Fitting a minibinder to PtsN

The surface covered on PtsN, a PTS IIA-like nitrogen-regulatory protein from Paracoccaceae, is largely helical and rich in arginine and leucine, with some strand and loop residues alongside. A 65-residue minibinder lies across it with two helices.

Target: MEIRDLLALEAVCRQSRASSKKQLFNDIAAKAAEVYGLDPRSVFEALMDREKLGGTGMGRGVAAPHARLAGVEDIRGVFVKLDKPLDFDAADGLPVDLVFALIAPEDAGADHLRALARVSRALRDGGVCAKLRSCTEQSALHAVLSEKVQTRAA

Starting binder: QKRSRRRRRIRILRLETRLFLRILIRLAEYLEENGIENEGFRRFIERMYAEYMRLQEEMRRVIRR

Predicted starting complex, target first:
Amino acid sequence: MEIRDLLALEAVCRQSRASSKKQLFNDIAAKAAEVYGLDPRSVFEALMDREKLGGTGMGRGVAAPHARLAGVEDIRGVFVKLDKPLDFDAADGLPVDLVFALIAPEDAGADHLRALARVSRALRDGGVCAKLRSCTEQSALHAVLSEKVQTRAA
Amino acid sequence: QKRSRRRRRIRILRLETRLFLRILIRLAEYLEENGIENEGFRRFIERMYAEYMRLQEEMRRVIRR
């Protein structure tokens, strides 16, 4: 499973001015509607409901909000780079500026977990995160996110 | 006392949910990195993911109260 299979170029938000999780998830839902044809209210509600159970901050400025949603055919991603870091209740206490949201079918099962693991692997890489933080262009961000997948030759 | 016990339970459930997810992610990463495509491991991951979903549902019920 490769990040390029989850994340459309157009679903990369290179600069977000969101100042709260609620605003961020609303922006993510709007992008998912625009790019993937998903219902924005359903996406927003699913992500918010999951986040209320315990923040999805992964540490080192990274969060991976995720939810299952009825009517979704494929696992879809939205990447957001925040202008100002947000509090995501991450274990290391650091605020988050890199967000990779995943929206999965209700019956995705292990594939949803595989997608989360692939995203986690990429965003635990300090070199990858440094490149993402220094990039200002949508296409460059998308390329950086896709890089590490090819070394596995899966 | 009831309120204190409930707050403690919510805190524990949130910690358990985060730890369980972290473990599942690391296990899935390990299987992918080593090319393990055994059906038994697939079913084990499916059951563990289902348990993760069950913990979320339990948390929803506790928080709603």

All structures and outcomes here are model predictions, untested by experiment. Each variant is built on and compared with the incumbent, the best design so far. Substitutions are always in the binder.

1. What does Glu33→Asp do, shortening a first-helix residue that rests against target Arg121 and pairs with its charge? It is predicted to strengthen binding and is carried forward. Asp33 keeps the salt bridge, and binder Glu29 now forms one with Arg121 too, so the shorter acid may let them share it.

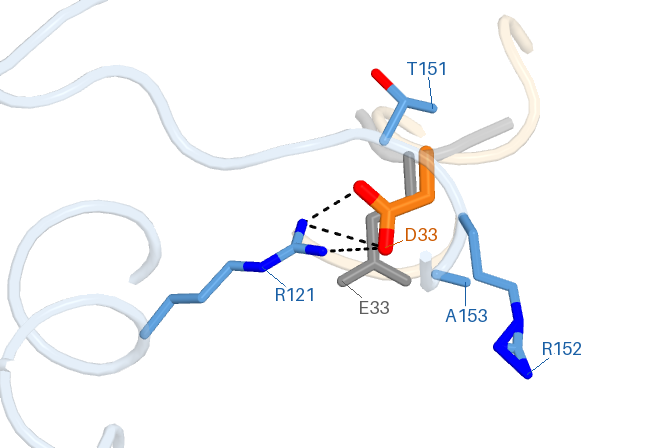
Glu33→Asp near target Arg121, with the old side chain gray, the new one orange and target residues blue. Dashes in these pictures mark polar contacts in a single prediction; the discussion ignores those that don't recur across predictions.

2. On the second helix, Gln56 touches target Leu53; how does Gln56→Leu fare? Predicted binding hardly moves, and the incumbent stays. Leucine adds contact with target Arg50, to no evident benefit.

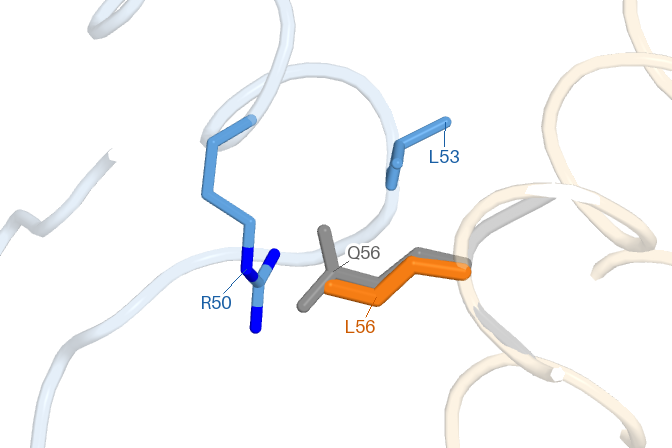
Gln56→Leu with target Arg50 and Leu53.

3. What follows from Ile25→Trp, where isoleucine sits against target Ala117 and Ser120? The substitution is computed to be strongly unfavorable. Tryptophan reaches target Met58 and Leu116, but binder Glu29 loses its bridge to target Arg121 and second-helix contacts slip. The large ring probably disturbs how both helices sit.

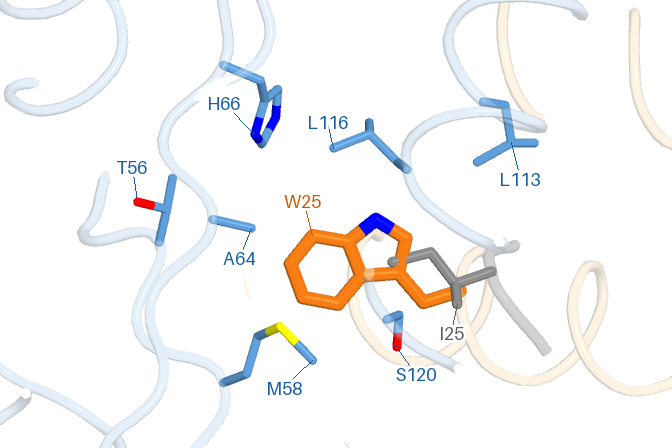
Ile25→Trp among target Met58, Leu116 and Ser120.

4. Arg14 hydrogen-bonds to the backbone of target Lys52 and Leu53; what happens with Arg14→Gln? Binding is predicted to be much the same, and arginine stays. Glutamine gives up those bonds while still touching target Leu53 and Gly54, suggesting that they contribute little.

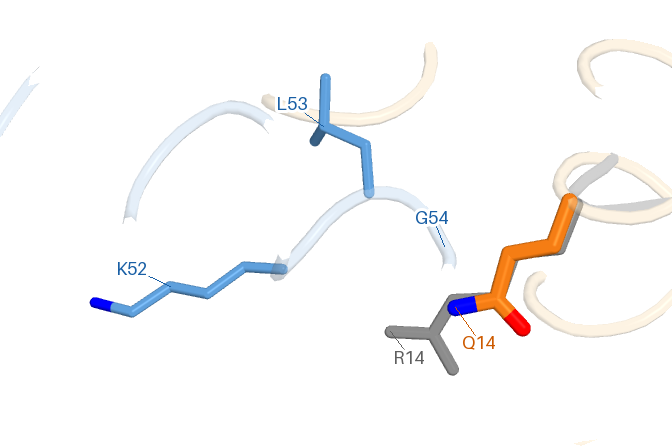
Arg14→Gln beside target Lys52, Leu53 and Gly54.

5. How about Arg9→Leu + Met53→Asn + Ile63→Arg, where Arg9 has no lasting contact, Met53 touches target Arg68 and Ile63 touches target Leu53? Together they are predicted to weaken binding greatly. Asn53 still meets Arg68, while Arg63 leaves Leu53 for target Lys52. Trading a hydrophobic contact for a like-charged neighbor may be costly, though it is not tested alone.

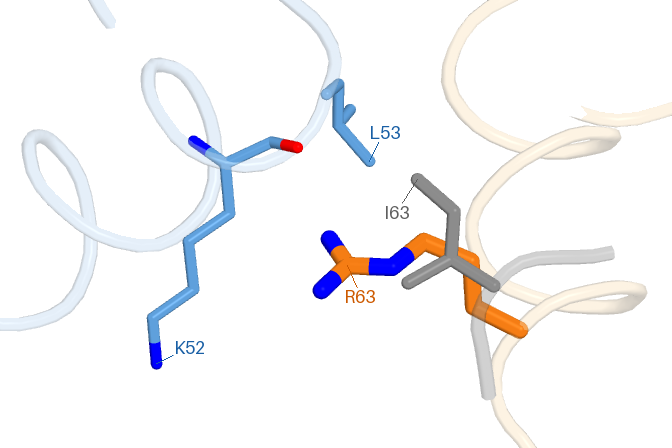
Ile63→Arg near target Lys52 and Leu53.

6. Ile25 lies on target Ala117 and Ser120, and Glu29 forms salt bridges with target Arg121 and Arg124; what comes of Ile25→Met + Glu29→Trp? The pair is computed to be unfavorable. Methionine adds target Leu116, and tryptophan spreads over Ala117, Ser120 and both arginines. The extra packing may not repay the lost charge pairing.

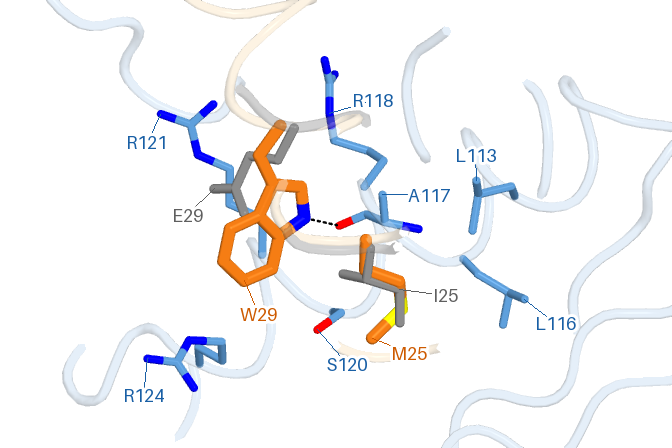
Ile25→Met + Glu29→Trp with target Leu116, Ala117, Ser120, Arg121 and Arg124.

7. What is the effect of Arg14→Ile + Asp33→Ser + Met53→Tyr, replacing residues that meet the target's Lys52–Gly54 stretch, Arg121 and Arg68 respectively? This variant is predicted to weaken binding. Ile14 loses the backbone bonds, Tyr53 stays on Arg68, and Ser33 offers Arg121 only a hydrogen bond. With Gln14 tolerated earlier, the missing salt bridge is a plausible cause.

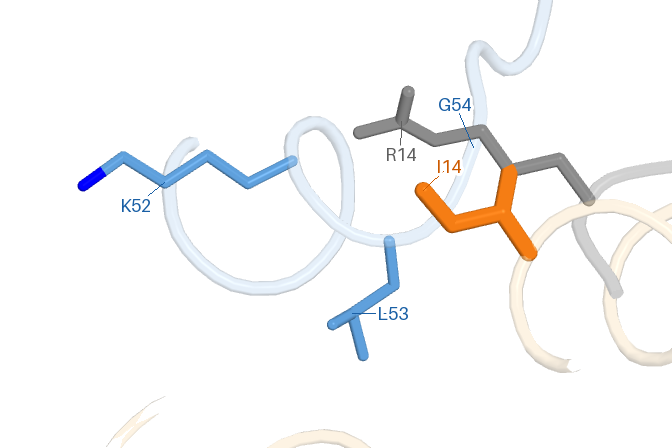
Arg14→Ile beside target Lys52, Leu53 and Gly54.

8. Arg3 has no stable contact, while Tyr49 touches target Gly109 and Leu113 and hydrogen-bonds to target His112; what does Arg3→Glu + Tyr49→Phe bring? It is computed to be favorable and becomes the incumbent. Phe49 nestles against target His112, Leu113 and Leu116, a patch that may prefer a wholly nonpolar ring. Glu3 makes no steady contact, but could help by lowering the binder's positive charge.

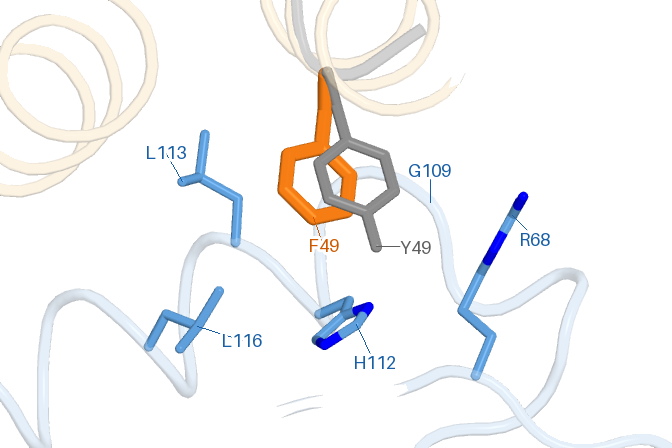
Tyr49→Phe among target His112, Leu113 and Leu116.

9. What if Arg14→Tyr + Met59→Ile + Arg60→Tyr alters three residues that all touch target Leu53? A large weakening of binding is predicted. All three still reach Leu53, and Tyr60 also meets target Asp49, an acid that would presumably prefer arginine. The contacts do not single out a cause.

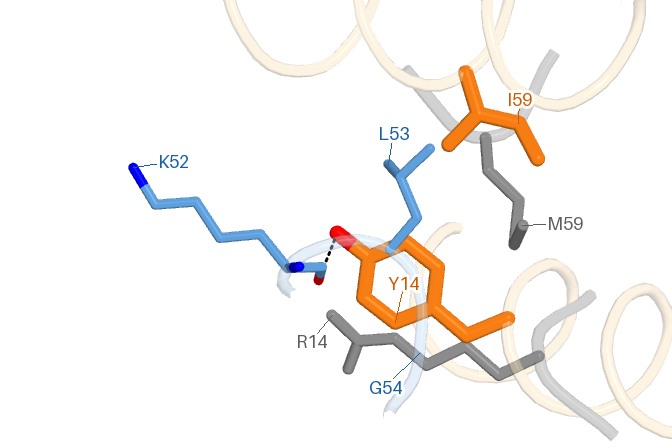
Arg14→Tyr + Met59→Ile around target Lys52, Leu53 and Gly54.

10. Does Gly40→Arg matter, at a second-helix position with no regular target contact? The computed effect is neutral, and glycine is retained. Arginine finds no partner either, which likely explains the indifference.

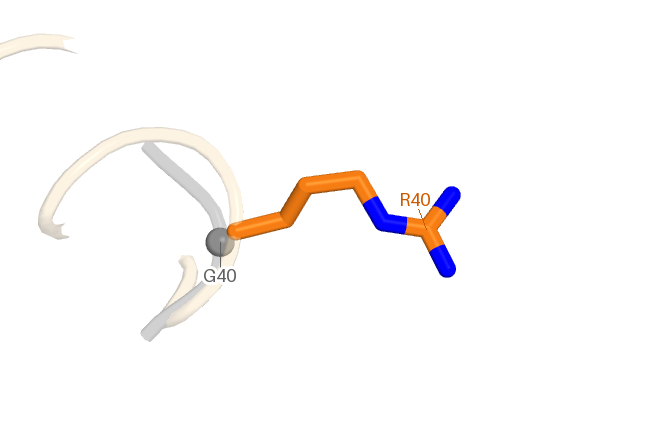
Gly40→Arg, with no target residue close enough to draw.

11. Thr17, on the first helix, has no steady contact either; what does Thr17→Ile do? It is predicted to strengthen binding and joins the incumbent. Isoleucine only grazes target Arg50 and Leu53, while binder Glu46 and Phe49 regain contact with target Gly109 and binder Arg14 loses its backbone bonds. The gain may come from a subtle reseating of the helices.

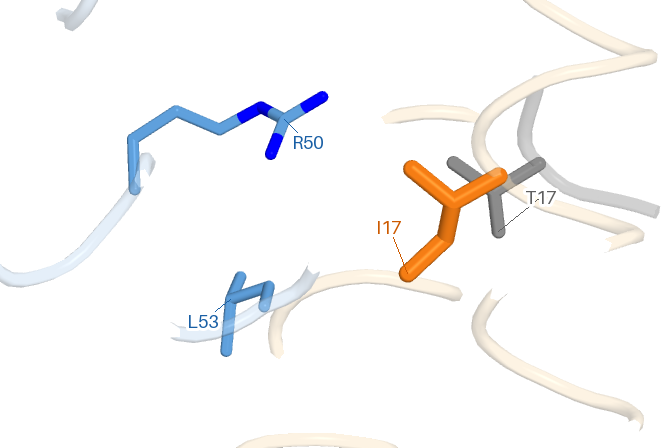
Thr17→Ile near target Arg50 and Leu53.

12. How does Glu29→Phe + Met59→Ser fare, given that Glu29 pairs with target Arg124 and Met59 leans on target Leu53? The result is computed to be unfavorable. Phenylalanine covers target Ala117, Ser120, Arg121 and Arg124 without a salt bridge, and serine scarcely reaches Leu53. Either loss could matter, and the first echoes Trp29.

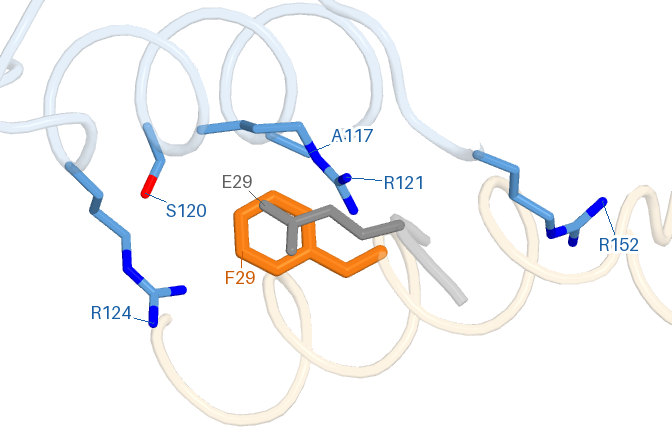
Glu29→Phe with target Ala117, Ser120, Arg121 and Arg124.

13. Ala28 rests on target Leu113 and Asp33 pairs with target Arg121; what results from Ala28→Gly + Asp33→Pro? These substitutions are predicted to weaken binding. Glycine merely brushes the target and proline loses the salt bridge. Both residues also tend to destabilize helices, which may add to the cost.

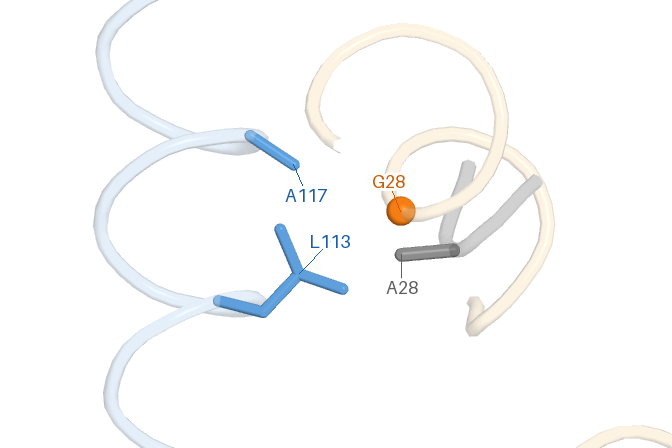
Ala28→Gly near target Leu113 and Ala117.

14. What does Met53→Asn do alone, where methionine lies against target Arg68? No clear change in binding is predicted, so methionine remains. Asparagine keeps the contact, suggesting that the loss in variant 5 owes more to its other substitutions.

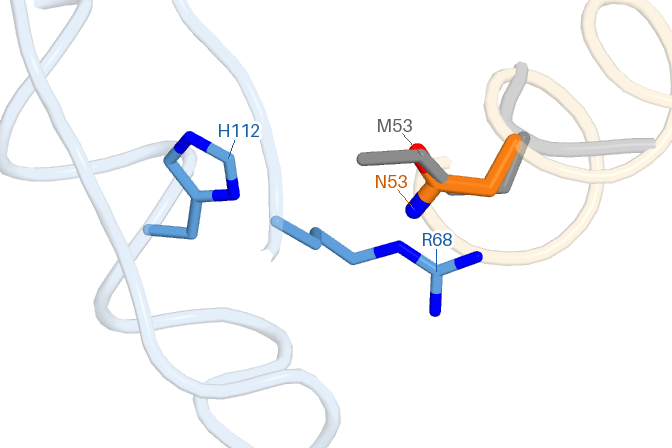
Met53→Asn with target Arg68 and His112.

15. Leu24 touches target Leu113, and Tyr52 hydrogen-bonds to target Arg50 and His66; what about Leu24→Ser + Tyr52→His? The variant is computed to be roughly level with the incumbent, which stands. Serine still meets Leu113, while histidine is barely within reach of tyrosine's partners. Those hydrogen bonds may be dispensable, or offset by the one binder Glu29 gains to target Ser120.

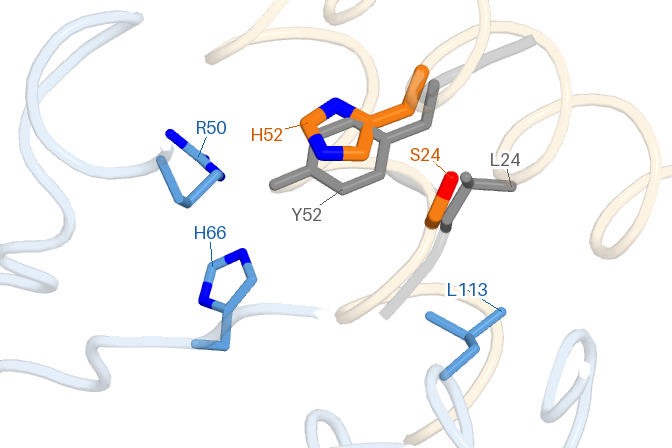
Leu24→Ser + Tyr52→His with target Arg50, His66 and Leu113.

16. What happens with Leu24→Trp + Arg60→Tyr, whose old side chains touch target Leu113 and Leu53 respectively? The combination is computed to be highly unfavorable. Both contacts persist, and Tyr60 again meets target Asp49. Its presence in two large losses makes Tyr60 suspect, although crowding by Trp24 could also contribute.

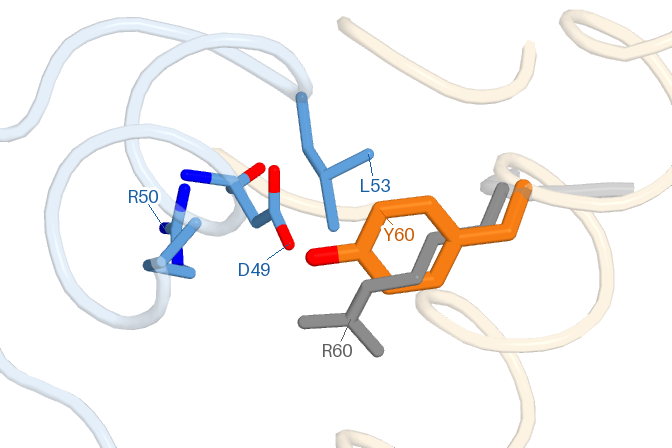
Arg60→Tyr near target Asp49, Arg50 and Leu53.

17. Ala28 touches target Leu113, Ile45 target Ala110, and Gln56 target Arg50 and Leu53; how does Ala28→Val + Ile45→Leu + Gln56→Leu turn out? It is predicted to strengthen binding, and all three are kept. Val28 shifts to target Arg114 and Ala117, Leu45 adds Leu113, and Leu56 keeps the same partners. Since Leu56 alone was neutral earlier, closer packing at 28 and 45 is the likelier explanation.

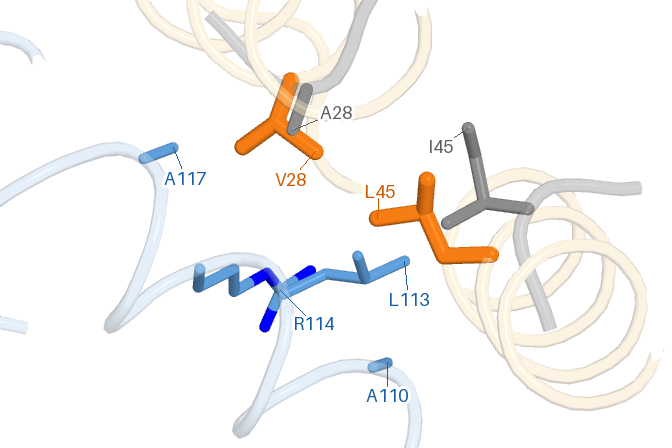
Ala28→Val + Ile45→Leu against target Ala110, Leu113, Arg114 and Ala117.

18. Arg42 forms a salt bridge with target Asp111 but sits near the like charge of target Arg114; what does Arg42→Asn achieve? Predicted binding is essentially unchanged, and arginine stays. Asparagine hydrogen-bonds to Arg114, so relief from repulsion may balance the lost bridge.

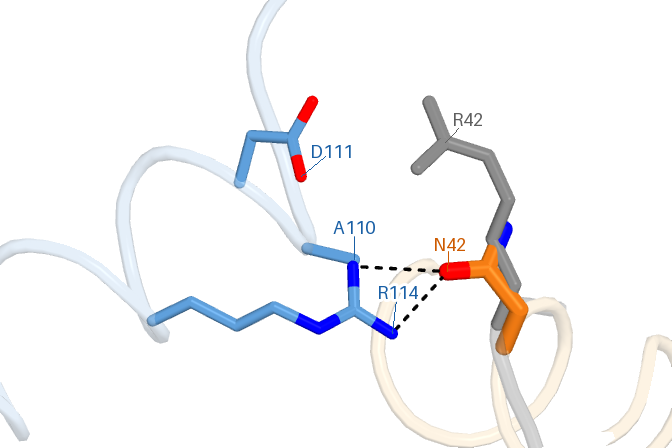
Arg42→Asn with target Asp111 and Arg114.

The best design overall is variant 17, carrying Arg3→Glu + Thr17→Ile + Ala28→Val + Glu33→Asp + Ile45→Leu + Tyr49→Phe + Gln56→Leu. It is predicted to bind far more strongly than the starting binder, with a confidently modelled interface.

Final binder: QKESRRRRRIRILRLEIRLFLRILIRLVEYLEDNGIENEGFRRFLERMFAEYMRLLEEMRRVIRR

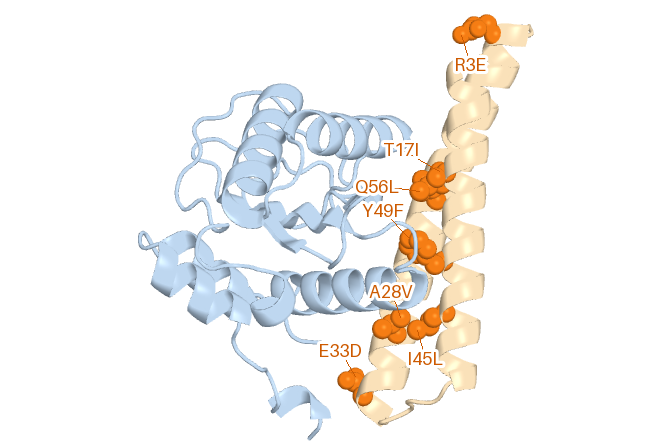
The final complex, with the target pale blue, the binder pale orange and side chains that differ from the start as orange spheres.

Against this target, the predictions favor a closely fitted nonpolar center. Binder Ile25, Val28, Leu45 and Phe49 cover the target helix from Ala110 to Ser120. Beside them, acids suit the target's arginines: Asp33 for Arg121 and Glu29 for Arg124. A second patch, around target Leu53, is covered by binder Leu56, Met59, Arg60 and Ile63, with Ile17 a favorable choice nearby. Binder positions 14, 40, 42 and 53 each tolerate at least one alternative.

The predictions most clearly disfavor tryptophan at binder position 25. On the less certain evidence of combined substitutions, they also argue against removing the acids at 29 and 33, placing tyrosine at 60 or arginine at 63, and putting glycine or proline into the first helix where it meets the target.